# A nanobody against a DUF1353 domain-containing protein

The starting design is a nanobody that sits against a largely helical, hydrophobic patch of its target, a DUF1353 domain-containing protein. All structures here are generated by a model, and all effects on binding are predicted by scoring them rather than measured.

Target sequence: MFIGNIVIDHVEGTTNSFEVVLPFRYKGKKWDVAVKGGWVSDGASVPKIFWNIFPPVAGRYLEAAILHDALYKAEILPRKECDLLFLEAMEELGVKKWKRLTMYYAVRMFGWRVWRSHKGEEVLKAREYIKVKPMKGRK

Starting nanobody: QVQLQESGGGLVQPGGSLRLSCAASGSISSSSIVGWYRQAPGKQREPVAISYGRDVTDYAEPVKGRFTISRDNAQNKVYLQMNSLKPEDTAVYYCWLLNLARGTQSWGQGTQVTVSS

This is the structural model for those sequences.
Amino acid sequence: MFIGNIVIDHVEGTTNSFEVVLPFRYKGKKWDVAVKGGWVSDGASVPKIFWNIFPPVAGRYLEAAILHDALYKAEILPRKECDLLFLEAMEELGVKKWKRLTMYYAVRMFGWRVWRSHKGEEVLKAREYIKVKPMKGRK
Amino acid sequence: QVQLQESGGGLVQPGGSLRLSCAASGSISSSSIVGWYRQAPGKQREPVAISYGRDVTDYAEPVKGRFTISRDNAQNKVYLQMNSLKPEDTAVYYCWLLNLARGTQSWGQGTQVTVSS
Repeated sequence: MFIGNIVIDHVEGTTNSFEVVLPFRYKGKKWDVAVKGGWVSDGASVPKIFWNIFPPVAGRYLEAAILHDALYKAEILPRKECDLLFLEAMEELGVKKWKRLTMYYAVRMFGWRVWRSHKGEEVLKAREYIKVKPMKGRK
Repeated sequence: QVQLQESGGGLVQPGGSLRLSCAASGSISSSSIVGWYRQAPGKQREPVAISYGRDVTDYAEPVKGRFTISRDNAQNKVYLQMNSLKPEDTAVYYCWLLNLARGTQSWGQGTQVTVSS
């Protein structure tokens, strides 16, 4: 469940970069994720074809894509757990099943390329903005 | 850009079977997501069956247990086996391919399936 209003701003001069203006939180089934204001998502974790065929603004999955990119960049959780959080977040945003499964399996198949491309400096910087802890009372 | 051509549609009685075939003009890779959609008169196009590459498939609830999607990547073909057909299955059926490696989407022209006594 997303906590608070998600306020994001497109970064001028870029194709898919968005700044998280206000901090937001996602409380999932297994993981509690917090993203501080000022972090910039470059949209790399979600394949670019989806920006065209499922525009994030019209498709209502932009918040889930930013969450997914944050989790990928910080590398706190295993990649599969980040992809499952993406799927879960899309479901809570009301993304239709066939759309969210299509995007989920795309990142399962291709997300490793983006994941291994991260430099250690990028990962450490992302961890200043992105915090992850287990959800209490979950099995 | 891959072109898709459906075949195998037609008129069939309730309880009957049809096998739809979709021929792709180019390579269908293991990184391709393929599926079948249908559009009944006066309704929006809806997904029927989607194959996500490996053994993972998803079916629309009305067709579960009756329809089976399969693919033959070596021959660049996708199939939809439709059993126990009902009048409600009457629609134009479209083949769909999403090539994730190239970032492209393709639709076939559609094939009519009519289930009527």

Numbering runs sequentially along each chain, not by an antibody scheme. CDR1 lies against target Thr102, Met109 and Phe110, while CDR2 covers target Lys97, Trp98, Leu101, Thr102 and Tyr105. CDR3 meets target Ile49, Phe50, Ala106 and Phe110, and the framework leans on target Trp98.

Each mutant is built from, and compared with, the best design so far, called the template. Replacements are always in the binder.

## 1. Positions 50 and 98

Ile50 in CDR2 touches target Trp98, and Leu98 in CDR3 touches target Ile49 and Phe50. What happens with lysine in place of Ile50 and aspartate in place of Leu98?

Result: The mutant is far inferior by the score, and no reliable pose emerges. Burying charges against hydrophobic residues is probably costly, though neither replacement can be blamed alone.

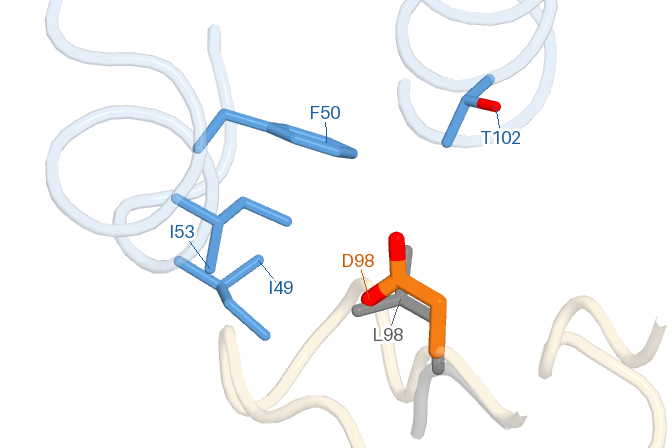
Aspartate (orange) in place of Leu98 (gray), laid onto the template's pose, with target Ile49, Phe50 and Ile53 (blue). These views use one predicted model apiece and draw its polar contacts as dashes; the text follows the consensus of the predictions, so the two can differ.

## 2. Position 58

Asp58 in CDR2 forms a salt bridge with target Lys97 and touches target Leu101. How does glutamine in place of Asp58 fare?

Result: The two designs are about level by the score, and the template stays. Glutamine keeps only target Leu101, and binder Ile33 loses target Thr102. The salt bridge appears dispensable.

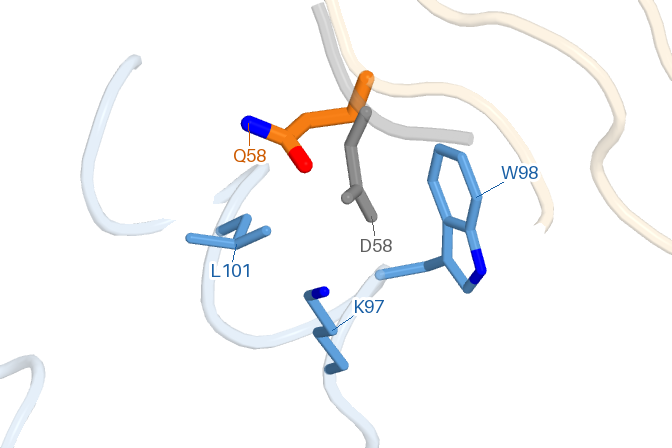
Glutamine in place of Asp58, with target Lys97, Trp98 and Leu101.

## 3. Positions 56 and 100

Val56 in CDR2 rests on target Tyr105, and Leu100 in CDR3 on target Phe50, Ala106 and Phe110. What follows from glutamine in place of Val56 and phenylalanine in place of Leu100?

Result: By the score, this pair is inferior. Both residues keep the old partners, while glutamine adds a hydrogen bond to target Tyr105 and phenylalanine reaches target Pro47 and Ile49. These contacts do not explain the decline.

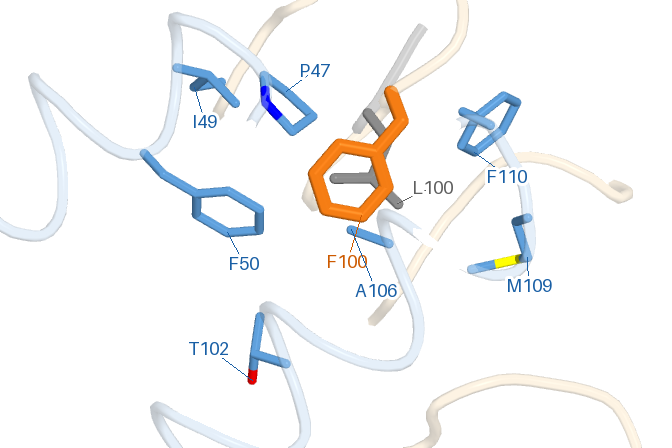
Phenylalanine in place of Leu100, with target Pro47, Ile49, Phe50, Ala106 and Phe110.

## 4. Position 52

Tyr52 in CDR2 lies against target Leu101, Thr102 and Tyr105. What does valine in place of Tyr52 do?

Result: It leaves the design far inferior by the score, with no dependable pose. Valine is hydrophobic, but probably too short to fill the ring's space.

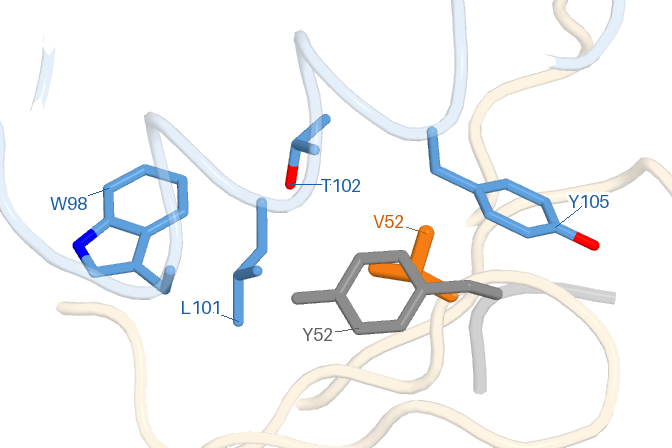
Valine in place of Tyr52, with target Leu101, Thr102 and Tyr105.

## 5. Position 52

What about aspartate in place of Tyr52, facing the same target Leu101, Thr102 and Tyr105?

Result: This too is far inferior by the score, and its placement is uncertain. Aspartate likely gives up the ring's packing while bringing a charge that prefers water.

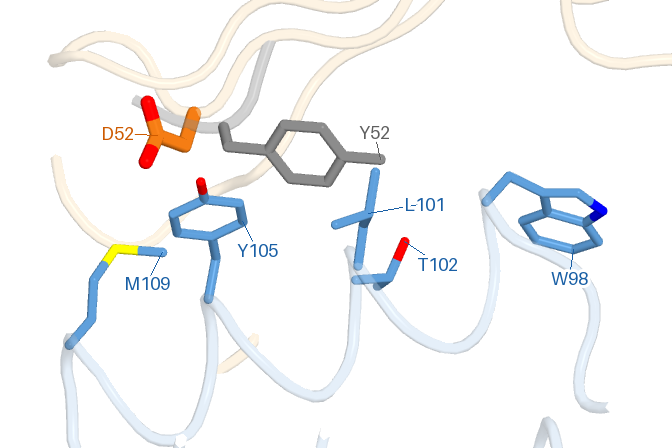
Aspartate in place of Tyr52, laid onto the template's pose, with target Leu101, Thr102 and Tyr105.

## 6. Position 104

Thr104 in CDR3 only grazes target Ile49. Does methionine in place of Thr104 make a difference?

Result: The score is essentially unchanged, so threonine stays. Methionine also just brushes target Ile49, suggesting a position at the margin of the interface.

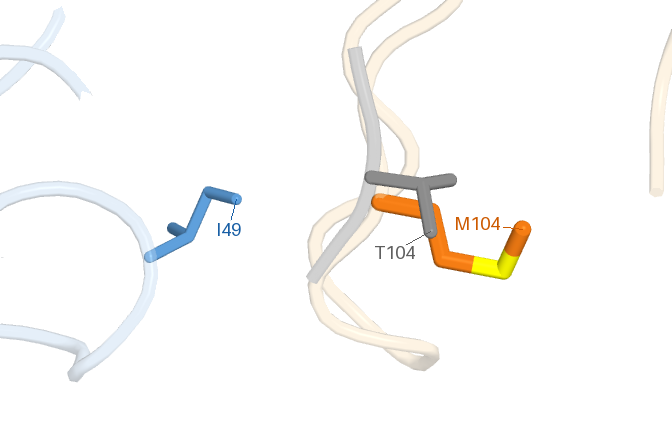
Methionine in place of Thr104, with target Ile49.

## 7. Positions 98 and 100

In CDR3, Leu98 touches target Ile49 and Phe50, and Leu100 touches target Phe50, Ala106 and Phe110. How do tyrosine in place of Leu98 and valine in place of Leu100 perform together?

Result: The mutant is inferior by the score. Tyrosine keeps target Ile49 and valine keeps target Ala106 and Phe110, but neither holds target Phe50. Uncovering that ring may be the cost.

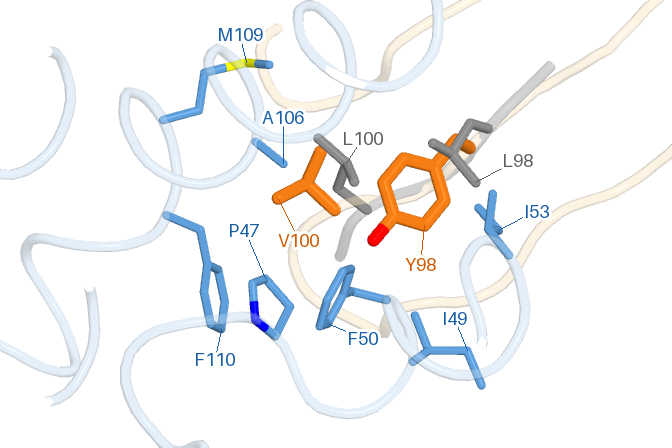
Tyrosine in place of Leu98 and valine in place of Leu100, with target Ile49, Phe50, Ala106 and Phe110.

## 8. Positions 31 and 98

Ser31 in CDR1 meets target Phe110, while binder Leu98 meets target Ile49 and Phe50. What comes of tyrosine in place of Ser31 and arginine in place of Leu98?

Result: Far inferior by the score, this mutant has no convincing pose. A charge at hydrophobic position 98 is a plausible cause, but the tyrosine may contribute.

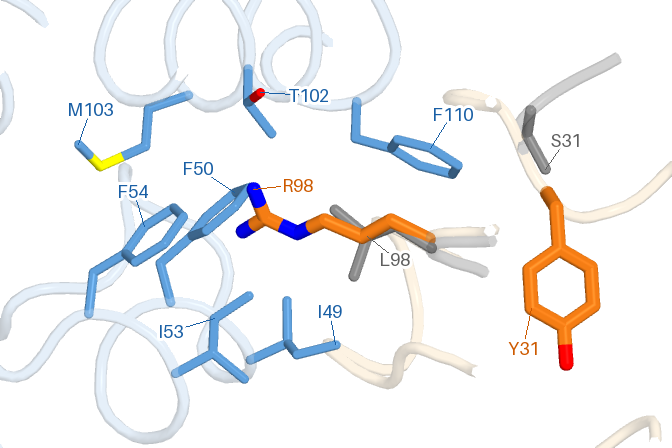
Tyrosine in place of Ser31 and arginine in place of Leu98, laid onto the template's pose, with target Ile49, Phe50 and Phe110.

## 9. Position 98

How does phenylalanine in place of Leu98 suit the leucine's partners, target Ile49 and Phe50?

Result: The mutant proves far inferior by the score and cannot be placed reliably. A rigid ring may fit poorly here. The earlier tyrosine mutant does retain a pose, but it also has a smaller residue at position 100.

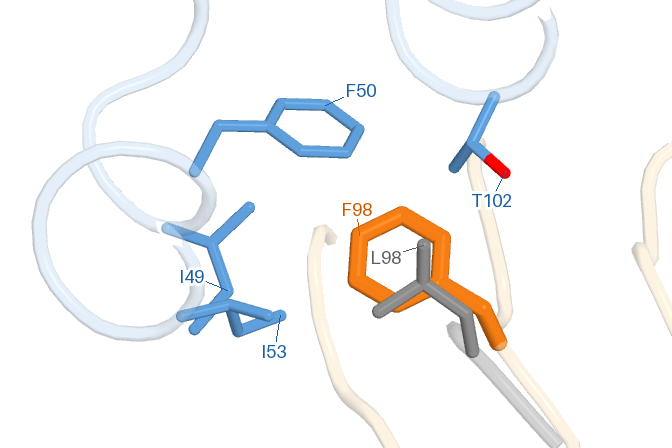
Phenylalanine in place of Leu98, with target Ile49, Phe50 and Ile53.

## 10. Position 52

Arginine is long, with a flat, charged tip. What happens with arginine in place of Tyr52, whose partners are target Leu101, Thr102 and Tyr105?

Result: By the score it is far inferior, without a trustworthy pose. Taken with valine and aspartate, this suggests that the site depends on tyrosine's broad, uncharged ring.

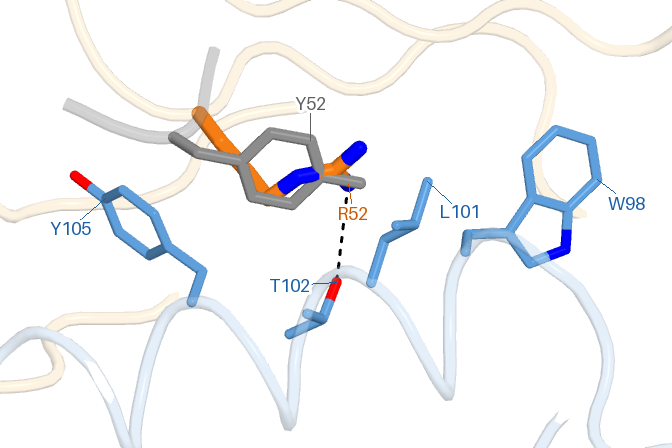
Arginine in place of Tyr52, with target Leu101, Thr102 and Tyr105.

## 11. Position 96

Trp96 in CDR3 makes only glancing contact with target Thr102. Where does histidine in place of Trp96 leave the design?

Result: It is comparable by the score, and the template stands. Histidine has no persistent target contact, but there was apparently little to lose.

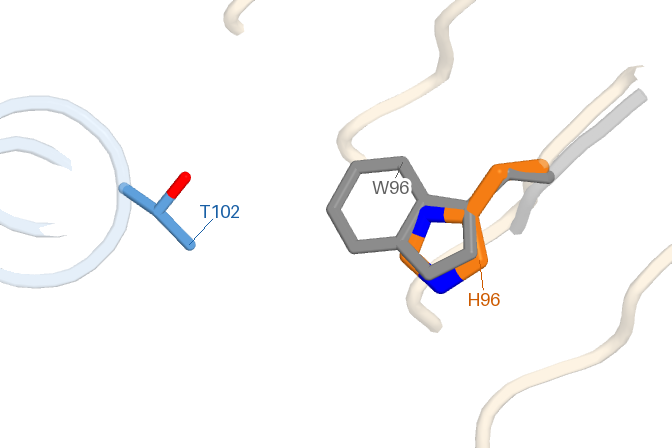
Histidine in place of Trp96, with target Thr102.

## 12. Position 53

Gly53 in CDR2 has no lasting contact with the target. What is the effect of threonine in place of Gly53?

Result: The mutant is superior by the score and becomes the template. Threonine settles against target Tyr105, although binder Tyr37 loses target Trp98. The new side chain probably covers aromatic surface that glycine cannot reach.

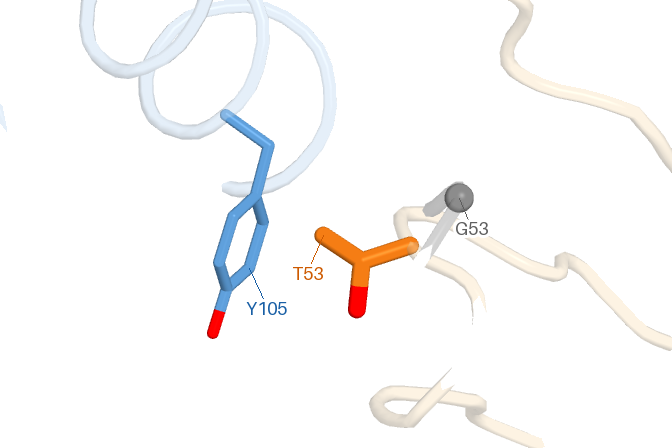
Threonine in place of Gly53, with target Tyr105.

## 13. Position 103

Gly103 in CDR3 just skims target Ile49. How does glutamine in place of Gly103 compare?

Result: Superior by the score, this replacement is carried forward. Glutamine lies against target Ile49 and hydrogen-bonds to the backbone of target Lys48 and Ile49, while binder Asp58 loses its packing against target Lys97. The amide likely anchors CDR3 by pairing with available backbone groups.

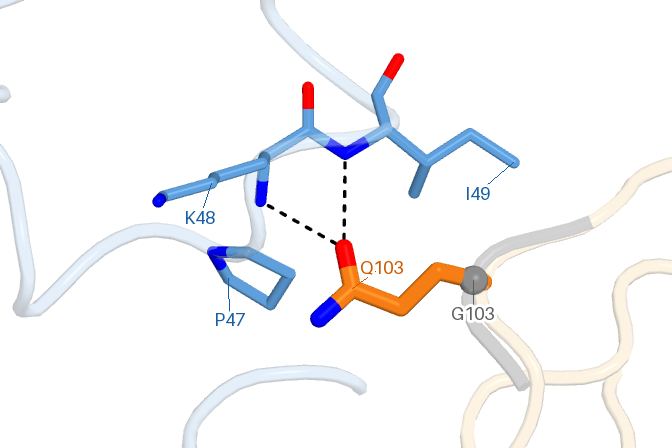
Glutamine in place of Gly103, with target Pro47, Lys48 and Ile49.

## 14. Positions 31 and 98

Binder Ser31 touches target Phe110, and binder Leu98 touches target Ile49 and Phe50. What do leucine in place of Ser31 and isoleucine in place of Leu98 produce?

Result: The pair is superior by the score, and both join the template. Leucine contacts target Met109 and Phe110, while isoleucine keeps only target Ile49. Binder Ile33 gains target Ala106, and binder Ala101 loses target Phe110. Fuller hydrophobic cover by CDR1 may outweigh the losses, but the two replacements' effects cannot be separated.

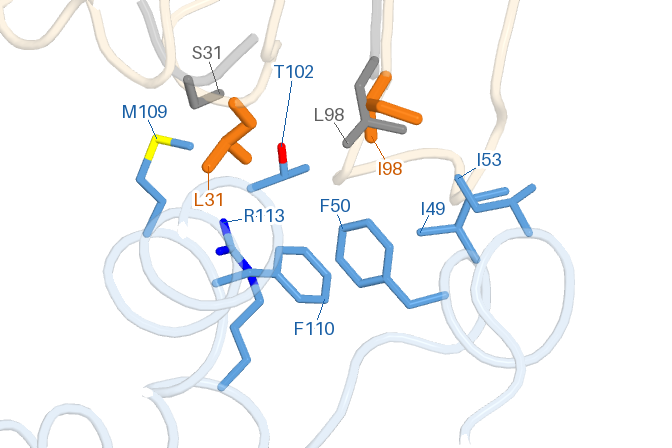
Leucine in place of Ser31 and isoleucine in place of Leu98, with target Ile49, Phe50, Met109 and Phe110.

## 15. Position 100

Binder Leu100 now sits among target Phe50, Ala106, Met109 and Phe110. How does aspartate in place of Leu100 fare?

Result: The design is far inferior by the score. Aspartate retains only target Ala106 and Phe110. Binder Ile98 and Gln103 both stop packing against target Ile49, though binder Asp58 regains its packing against target Lys97. A charge in this nonpolar cluster probably unsettles CDR3.

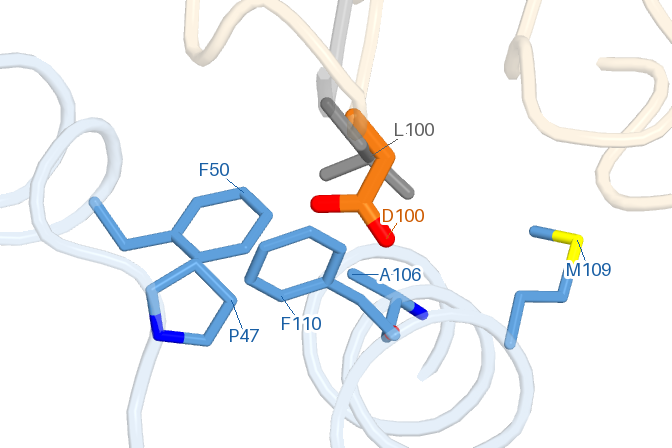
Aspartate in place of Leu100, with target Phe50, Ala106, Met109 and Phe110.

## 16. Position 105

Gln105 in CDR3 rests against target Ile53. What changes with alanine in place of Gln105?

Result: The mutant comes out inferior by the score. Alanine touches target Ile49 and Ile53, and binder Ile98 switches from target Ile49 to Phe50. The loop may shift, but the contacts do not clearly explain the loss.

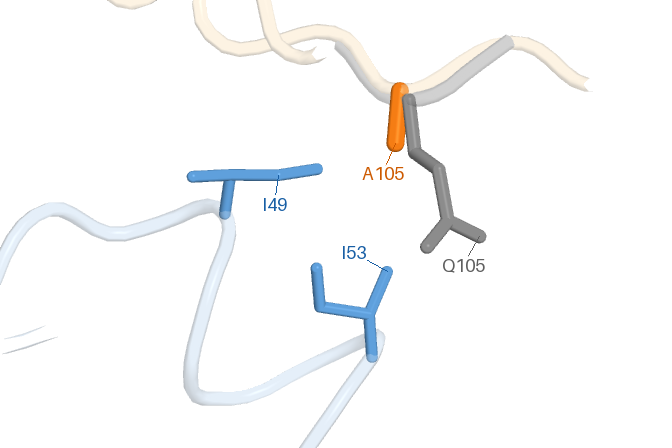
Alanine in place of Gln105, with target Ile49 and Ile53.

## The final design

Mutant 14 is the best overall, far superior to the start by the score and with a confidently predicted interface. It carries leucine in place of Ser31, threonine in place of Gly53, isoleucine in place of Leu98 and glutamine in place of Gly103.

Final nanobody: QVQLQESGGGLVQPGGSLRLSCAASGSISSLSIVGWYRQAPGKQREPVAISYTRDVTDYAEPVKGRFTISRDNAQNKVYLQMNSLKPEDTAVYYCWLINLARQTQSWGQGTQVTVSS

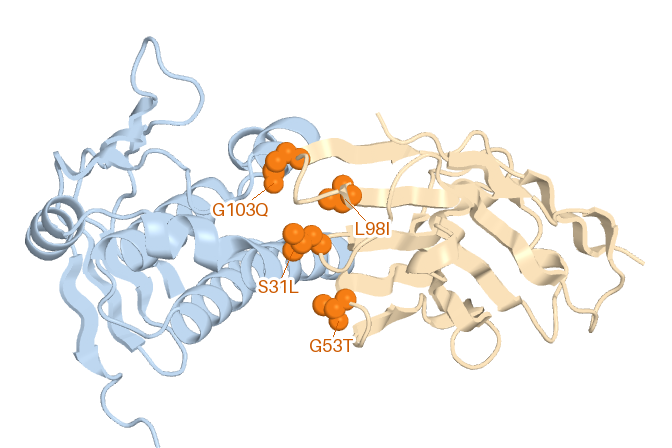
The final complex, with the target pale blue, the binder pale orange and side chains that differ from the start as orange spheres.

## What this target wants

The predictions favor closely fitted hydrophobic cover of the target's helices. Binder position 52 calls for tyrosine against target Leu101, Thr102 and Tyr105, and position 100 for leucine among target Phe50, Ala106, Met109 and Phe110. Leucine at binder position 31 and isoleucine at 98 are favored as a pair. In the final model, binder Ile33 adds nonpolar packing, and binder Tyr37, Pro47 and Ile50 all meet target Trp98.

Around this core, the predictions favor binder Thr53 against target Tyr105, binder Gln103 bonding to the backbone of target Lys48 and Ile49, and binder Gln105 beside target Ile53. The replacements tried at binder positions 58, 96 and 104 matter little.

For predicted binding, avoid charges at binder positions 52 and 100, and probably at 50 and 98, where they appear only in double mutants. Hydrophobic residues must also fit: valine at 52 and phenylalanine at 98 are both strongly disfavored.